# Fitting a nanobody to a YCII-related domain

How do you grip a surface that combines exposed hydrophobic side chains, acidic residues and glycine-rich strands with little but backbone to hold? That is the problem posed by this site on a YCII-related domain-containing protein from Actinomycetota. Every structure and outcome here is a computed prediction, untested by experiment.

Target sequence: MAQYLLSVWHDEDYSNAFETTPPEVIERLHAQVGALNADMEKKGAWVFGGGLVPASSATVVRPGTDGDVSITDGPYAEAKEMMGGFWVIEAPDLDSALEWTRRAALACEGAVELRPFQDG

Starting nanobody: QVQLQESGGGLVQAGGSLRLSCTASGRTDSTKAYGWFRQAPGKDREFVAAIILKGDITDNAGSVKGRFTISRDNAKNTVYLQMNSLKPEDTAVYYCAALTVFSIFFPFWYDYWGQGTQVTVSS

Predicted structure:
């Protein structure tokens, strides 16, 4: 069994998504993602996961001199898209992890990146 | 930061009723949904019910539909789970959870959890 990171990405403009998304879409996504998470748990694929606060709430700490650090508010990267949430899953192989990833993308109605963990 | 405290659990005979309460404190102004989950010994945690605060839309697991009702009192920052017609299979630790981060691409991972309250339904 190997571990994989499934990550969901979005742009900063989604900070208002709850207010701007119709209630029926919110309920549909809730039901779809909930069903996927339950099936991951049932089949022993779930390790852990969660949603992240907006990237504007991030803090970057960089090493400085003599054991000092610099601390900067905001996200590390100047990318158009930021990670909004993730799953860590256990699967026997990449093909099995990819099937979970396909289901995750459909459930979230959005892009999901699959990335294997380094060998333990 | 949101803190959640459950209460109202206990021992009840089959066919009886209980009302669980979950009081939220801290920065509750950003909360998007509250949910109830349960976990019986040796079983996976199971979704029970949720209330999405935009429009007060509720969603219930099929196993409790018609028996359990989620509701809230905005003035008290409290979410309730009314459990009627209780069965021995409803025996579990019940957890309150809050969702404060919404992304259209990853909307529904509850990020704050209470400590849980035990519900035991005897035959």
């Amino acid at each position: 069994m190997a571990q994989y990171l499934l990550s969901v990405w979005h742009d900063e403009d989604y900070s208002n998504a709850f207010e701007t998304t119709p209630p029926e879409v919110i309920e549909r996504l809730h039901a779809q993602v909930g069903a996927l998470n339950a099936d991951m748990e049932k089949k022993g694929a779930w390790v852990f996961g969660g949603g992240l606060v907006p990237a504007s709430s991030a803090t970057v700490v960089r090493p400085g001199t003599d054991g000092d650090v610099s601390i900067t508010d905001g996200p590390y990267a100047e990318a158009k898209e930021m990670m909004g949430g993730f799953w860590v899953i256990e699967a026997p192989d990449l093909d099995s992890a990819l099937e979970w990833t396909r289901r995750a993308a459909l459930a979230c109605e959005g892009a999901v990146e699959l990335r294997p963990f380094q060998d333990g | 930061q949101v803190q959640l405290q459950e209460s109202g659990g206990g021992l009840v005979q089959a066919g009886g009723s209980l009302r669980l309460s979950c009081t939220a404190s801290g920065r509750t102004d950003s909360t998007k949904a509250y949910g109830w989950f349960r976990q019986a010994p040796g079983k996976d945690r199971e979704f029970v019910a949720a209330i999405i605060l935009k429009g007060d839309i509720t969603d219930n697991a099929g196993s409790v539909k018609g028996r359990f009702t989620i509701s809230r009192d905005n003035a008290k920052n409290t979410v309730y789970l009314q459990m009627n017609s209780l069965k021995p299979e409803d025996t579990a630790v019940y957890y309150c959870a809050a969702l404060t981060v919404f992304s259209i691409f990853f909307p529904f991972w509850y990020d704050y959890w209470g400590q849980g309250t035990q519900v035991t339904v005897s035959s």

Numbering runs sequentially along each chain, not by an antibody scheme. Substitutions are always in the nanobody, and the contacts described are with target residues. Each variant is built from and compared with the best design so far, the parent sequence.

## CDR3 and its neighbors along the target's helices

What does F102W do? The nanobody's Phe102, in CDR3, rests against target Ala17, Phe18 and Ile26. The substitution is predicted to be deleterious, and the variant cannot be placed reliably on the target. The larger indole may fit this patch less comfortably.

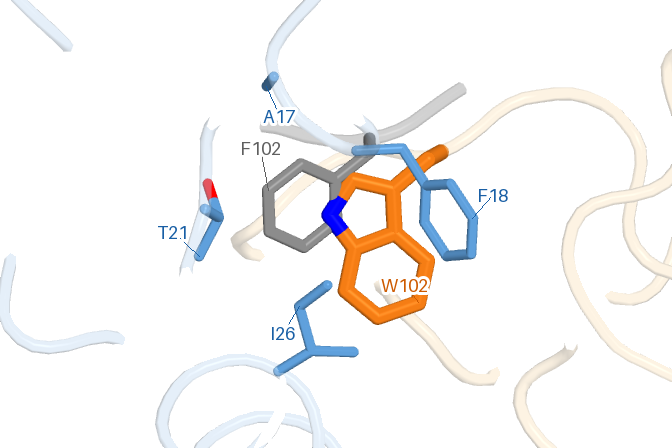
F102W beside target Ala17, Phe18, Thr21 and Ile26, with the old side chain gray, the new one orange and the target's residues blue. The close-ups each come from a single predicted structure, whose polar contacts are dashed; a bond that most other predictions lack is treated as absent in the text.

How does V101I fare, where the CDR3 valine touches target Leu52 and Val53? The predicted effect is neutral. Isoleucine meets the same two residues, so its extra carbon apparently adds little.

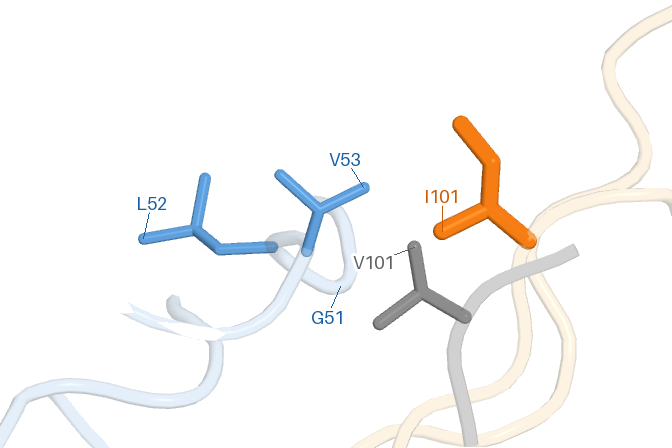
V101I near target Gly51, Leu52 and Val53.

What about K32G, K54R and I57R together? In CDR1, Lys32 touches target Phe18 and forms a salt bridge with Glu19. In CDR2, Lys54 hydrogen-bonds to the backbone of target Phe18, Glu19 and Thr21, while Ile57 lies against Pro23 and Glu27. This variant is expected to be a much weaker binder, with no dependable binding geometry. Losing the salt bridge or the hydrophobic isoleucine could be responsible, but the three effects cannot be separated.

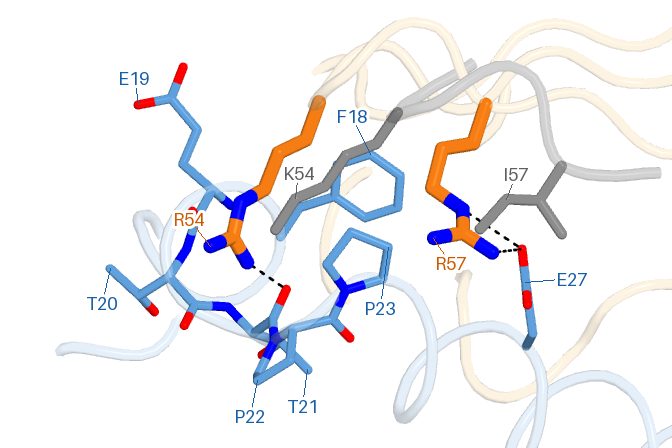
K54R and I57R along target Phe18 to Pro23 and Glu27.

What follows from I52A, F108Y and Y110F? CDR2's Ile52 contacts target Phe18, Ile26 and Glu27. In CDR3, Phe108 meets Ile26, Leu29 and His30, and Tyr110 hydrogen-bonds to His30. The combination is predicted to destabilize the complex severely, and its placement is uncertain. It trims a hydrophobic contact, adds one hydroxyl and removes another, any of which might contribute.

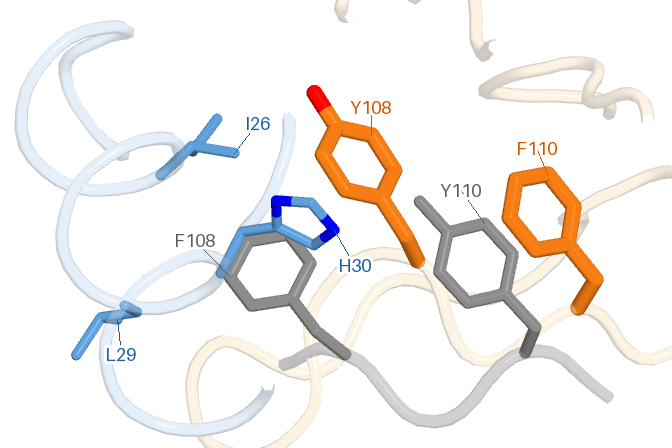
F108Y and Y110F near target Ile26, Leu29 and His30.

## CDR3 at the target's strands

Does S103N matter, given that this CDR3 serine only grazes target His10? It is predicted to be beneficial. Asn103 lies against target Tyr14 and hydrogen-bonds to it, and also to the backbone of Leu52 and Gly84. The amide probably reaches polar partners that serine is too short to bridge. A few hydrophobic contacts shift elsewhere in the loop, and this variant becomes the parent sequence.

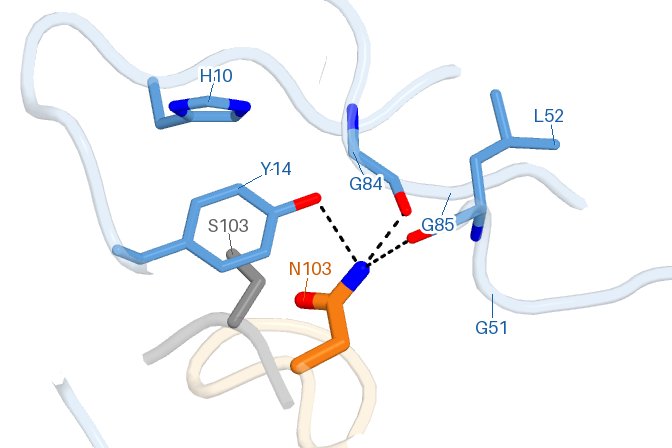
S103N among target His10, Tyr14, Leu52 and Gly84.

Where do D59H, N103I and F106H lead? CDR2's Asp59 hydrogen-bonds to target His30 but sits near the like-charged Glu27. Asn103 makes the bonds just described, and Phe106 covers target Val33, Gly50, Gly51 and Trp87. The variant is far inferior by the score and yields no trustworthy model of the complex. Any charge relief may be outweighed by losing the amide and putting a more polar ring at position 106.

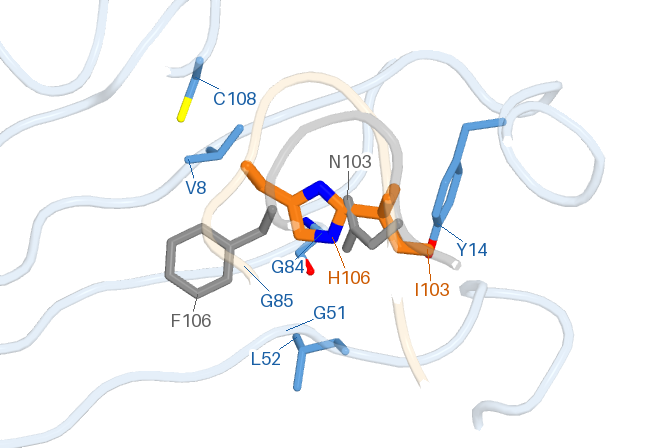
F106H and N103I near target Val8, Tyr14, Gly51, Leu52 and Gly84.

What happens with F102Y, F106Q and F108L? Phe102 and Phe106 have the partners given above, while Phe108 now contacts target His30 and Gly34. The predicted effect is negative. Tyr102 keeps Phe18 and Ile26, Gln106 hydrogen-bonds to the backbone of Phe86, and Leu108 adds Val33, but Asn103 loses its bond to Tyr14. The new contacts may not compensate for two missing rings, though no substitution is isolated.

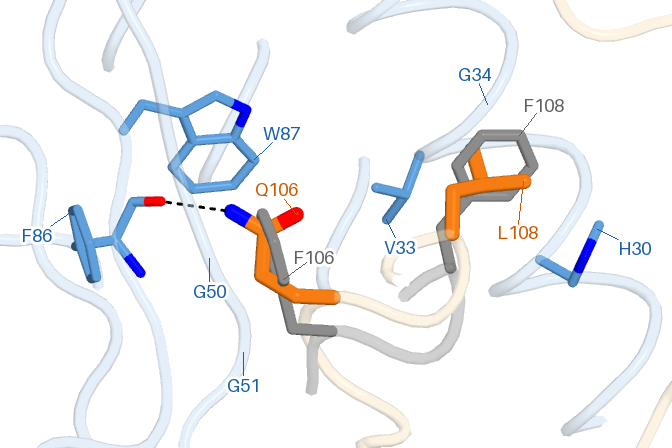
F106Q and F108L near target His30, Val33, Gly50, Phe86 and Trp87.

## Around the target's Phe18

How do K54R, L99N and F102Y work together? Lys54 bonds to the target backbone at Phe18, Glu19 and Thr21, CDR3's Leu99 has no consistent partner, and Phe102 touches Ala17, Phe18 and Ile26. This variant is expected to be a stronger binder and becomes the parent sequence.

Arg54 bonds to the backbone of Phe18 and Thr21, Tyr102 keeps Phe18 and Ile26, and Asn99 stays clear of the target. Elsewhere, Lys32 regains its salt bridge with target Glu19, and Asp59 no longer sits close to Glu27. Better electrostatics may explain the gain, but the credit belongs to the set.

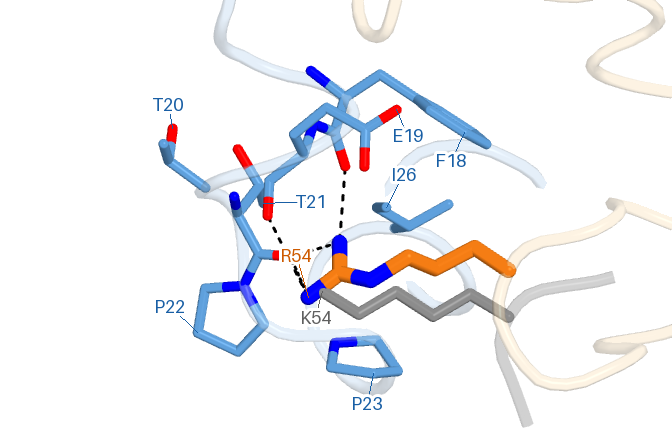
K54R beside target Phe18 to Pro23 and Ile26.

What is the effect of Y102W, F105L and Y110F? Tyr102 touches target Phe18 and Ile26, Phe105 meets Val8, His10 and Cys108, and Tyr110 now has no lasting contact. The trio is predicted to be strongly deleterious. Trp102 trades Ile26 for Ala17, while Leu105 loses His10, reaches Gly85 and Trp87, and bonds through its backbone to Asn37. Phe110 still has no partner. The loop may be seated less well, consistent with tryptophan's earlier result at 102.

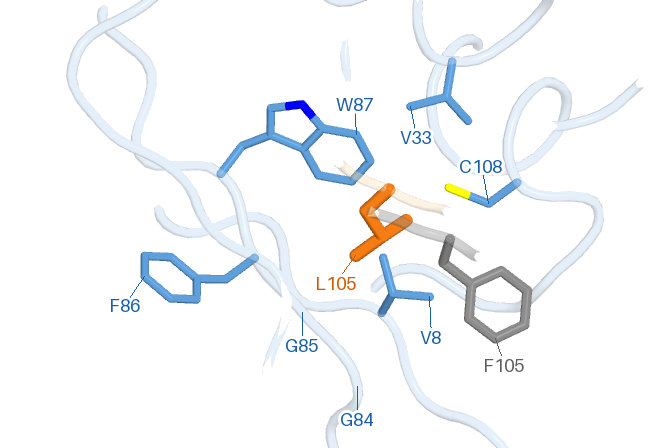
F105L near target Val8, Gly85, Trp87 and Cys108.

## The strand face and the CDR3 positions around it

What does F106V change? In this parent sequence, Phe106 spreads across target Val8, Gly50, Gly51 and Gly84 through Trp87. The variant is inferior by the score. Valine retains only Gly51 and Gly85. Glycines leave the strand backbone exposed, and a flat ring probably covers it better than a short, branched side chain.

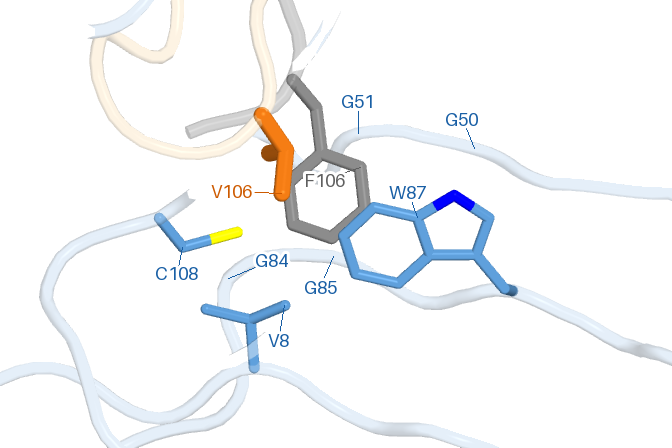
F106V over target Val8, Gly50, Gly51, Gly85 and Trp87.

And R54K with Y102P and P107G? Arg54 holds the target backbone, Tyr102 lies against Phe18 and Ile26, and Pro107 touches His30 and Val33. The predicted effect is sharply negative, with no reliable placement. Lysine served at 54 in earlier parent sequences, so suspicion falls on removing an aromatic ring and moving a proline, which could reshape CDR3.

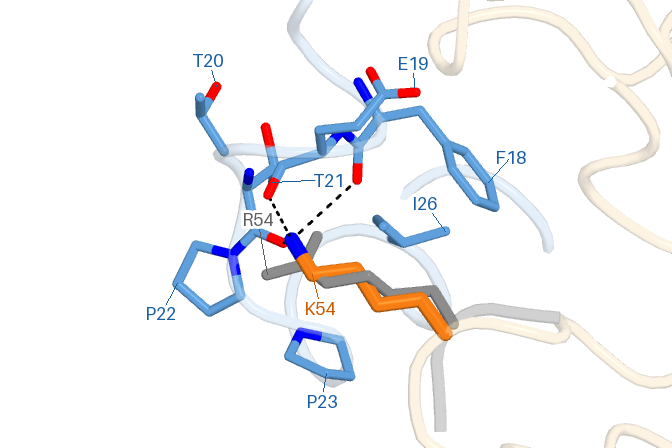
R54K beside target Phe18, Glu19, Thr21 and Pro23.

How does V101T compare, with Val101 now only brushing target Val53 and Pro54? It is predicted to be neutral, and the parent sequence stays. Threonine touches Val53, while the nanobody's Ile57 loses target Ile26. As with isoleucine, the result suggests a peripheral position that tolerates modest changes.

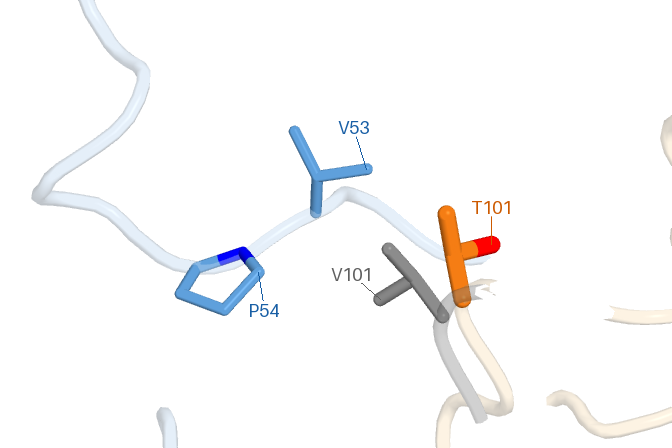
V101T near target Val53 and Pro54.

What about F106I, at the ring that spans the target's glycine-rich strands? This variant is expected to be a far weaker binder. Isoleucine touches Gly50, Gly85, Phe86 and Trp87 but loses Val8, Gly51 and Gly84. Again, shape seems to matter beyond hydrophobicity, although the contacts do not explain why isoleucine fares worse than valine.

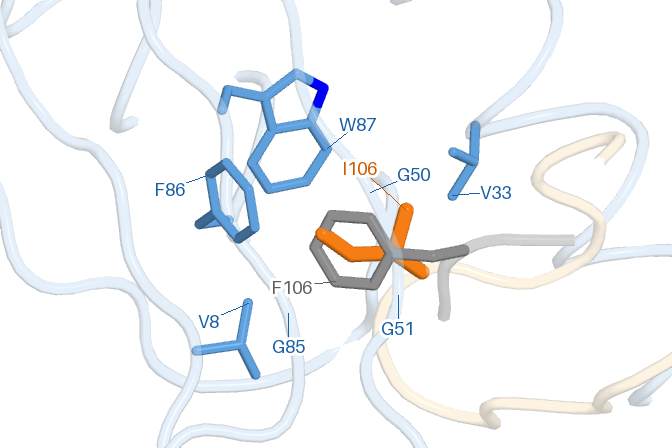
F106I over target Val8, Gly50, Gly51, Phe86 and Trp87.

## The helical face and the Thr21 loop

What does F108Y do alone, where Phe108 sits against target His30, Val33 and Gly34? It is predicted to destabilize the complex greatly. Tyrosine loses Val33, and the neighboring Trp109 loses target Trp46. The hydroxyl finds no hydrogen bond and may push the loop out of position. It could also have contributed to the earlier result with I52A and Y110F.

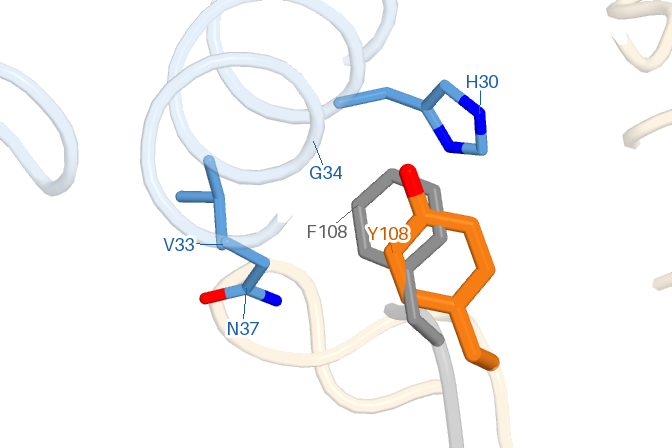
F108Y beside target His30, Val33, Gly34 and Asn37.

How do R54S, V101L and P107L fare? Arg54 bonds to the backbone of target Phe18 and Thr21, Val101 skims Val53 and Pro54, and Pro107 meets His30 and Val33. The variant is much inferior by the score. Ser54 keeps only the bond to Phe18, Leu101 makes glancing contacts, and Leu107 swaps Val33 for Phe18. The nanobody's Tyr102 leaves both its usual partners, suggesting that CDR3 rearranges, perhaps for lack of the proline.

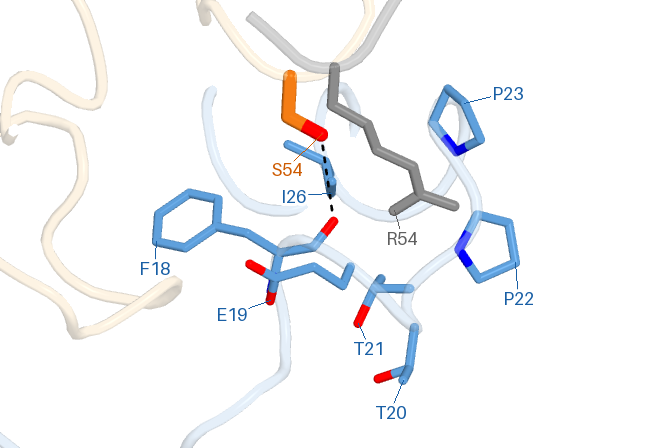
R54S beside target Phe18, Glu19, Thr21 and Pro23.

What comes of Y102R, which replaces the ring touching target Phe18 and Ile26? The substitution is predicted to be highly deleterious, and no convincing arrangement of the complex emerges. Despite the target's nearby Glu19, a flexible, charged side chain probably suits this hydrophobic patch poorly.

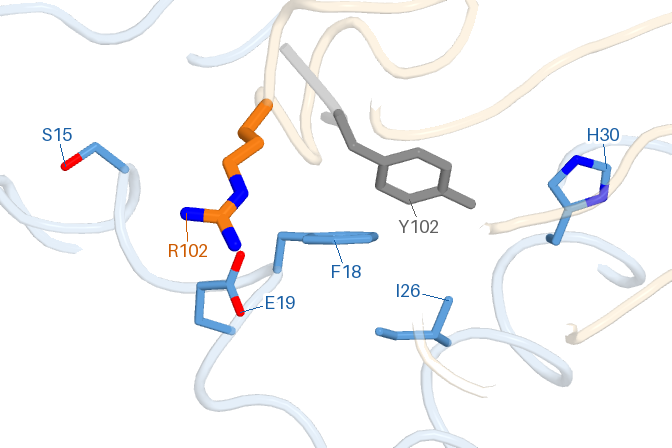
Y102R laid onto the parent sequence's pose, near target Phe18, Glu19, Ile26 and His30.

What happens with R54I, N99L and Y102F? Arg54 bonds to the target backbone, Asn99 has no regular partner, and Tyr102 meets Phe18 and Ile26. The predicted effect is strongly negative. Ile54 touches Phe18 and Glu19 without hydrogen bonding, Phe102 regains Ala17, and Leu99 stays out of contact. The Lys32 salt bridge disappears, and Asp59 again approaches target Glu27. Because positions 99 and 102 simply revert to their starting residues, losing the donor at 54 is a likely contributor.

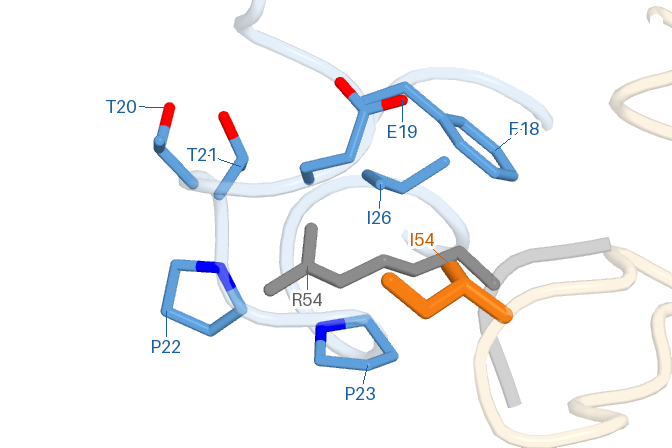
R54I beside target Phe18, Glu19, Thr21 and Pro23.

## What this target wants

The best design carries K54R, L99N, F102Y and S103N. It is far superior to the start by the score, though confidence in its modelled interface is only moderate.

Final nanobody: QVQLQESGGGLVQAGGSLRLSCTASGRTDSTKAYGWFRQAPGKDREFVAAIILRGDITDNAGSVKGRFTISRDNAKNTVYLQMNSLKPEDTAVYYCAANTVYNIFFPFWYDYWGQGTQVTVSS

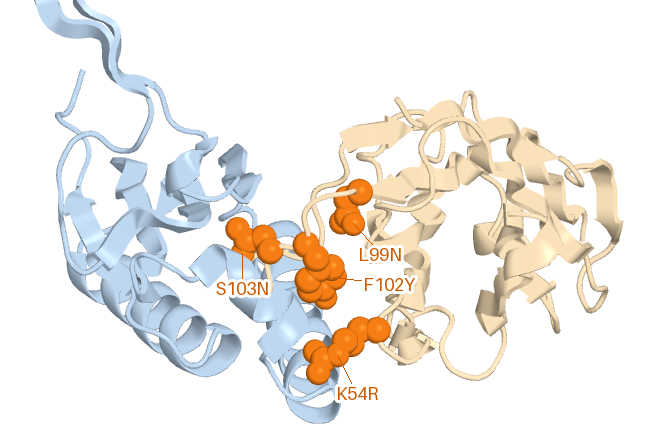
The whole final complex, with the target pale blue, the nanobody pale orange and side chains that differ from the start as orange spheres.

The predictions favor an aromatic CDR3 supported by well-placed hydrogen bonds. Single substitutions give the clearest guidance: phenylalanine at 106 over the target's glycine-rich strands, phenylalanine at 108 against its His30 helix, and asparagine at 103 to reach the backbone of its Leu52 and Gly84. Position 102 suits tyrosine or phenylalanine against target Phe18 and Ile26, while 101 accepts valine, isoleucine or threonine.

Combined substitutions suggest, less firmly, keeping arginine or lysine at 54 as a long hydrogen-bond donor, Lys32 for the salt bridge, and Ile52, Ile57, Phe105 and Pro107 for hydrophobic contact. Trp109 also lies against the target's strands, but is never varied. The predictions disfavor valine or isoleucine at 106, a ring hydroxyl at 108, and tryptophan or arginine at 102.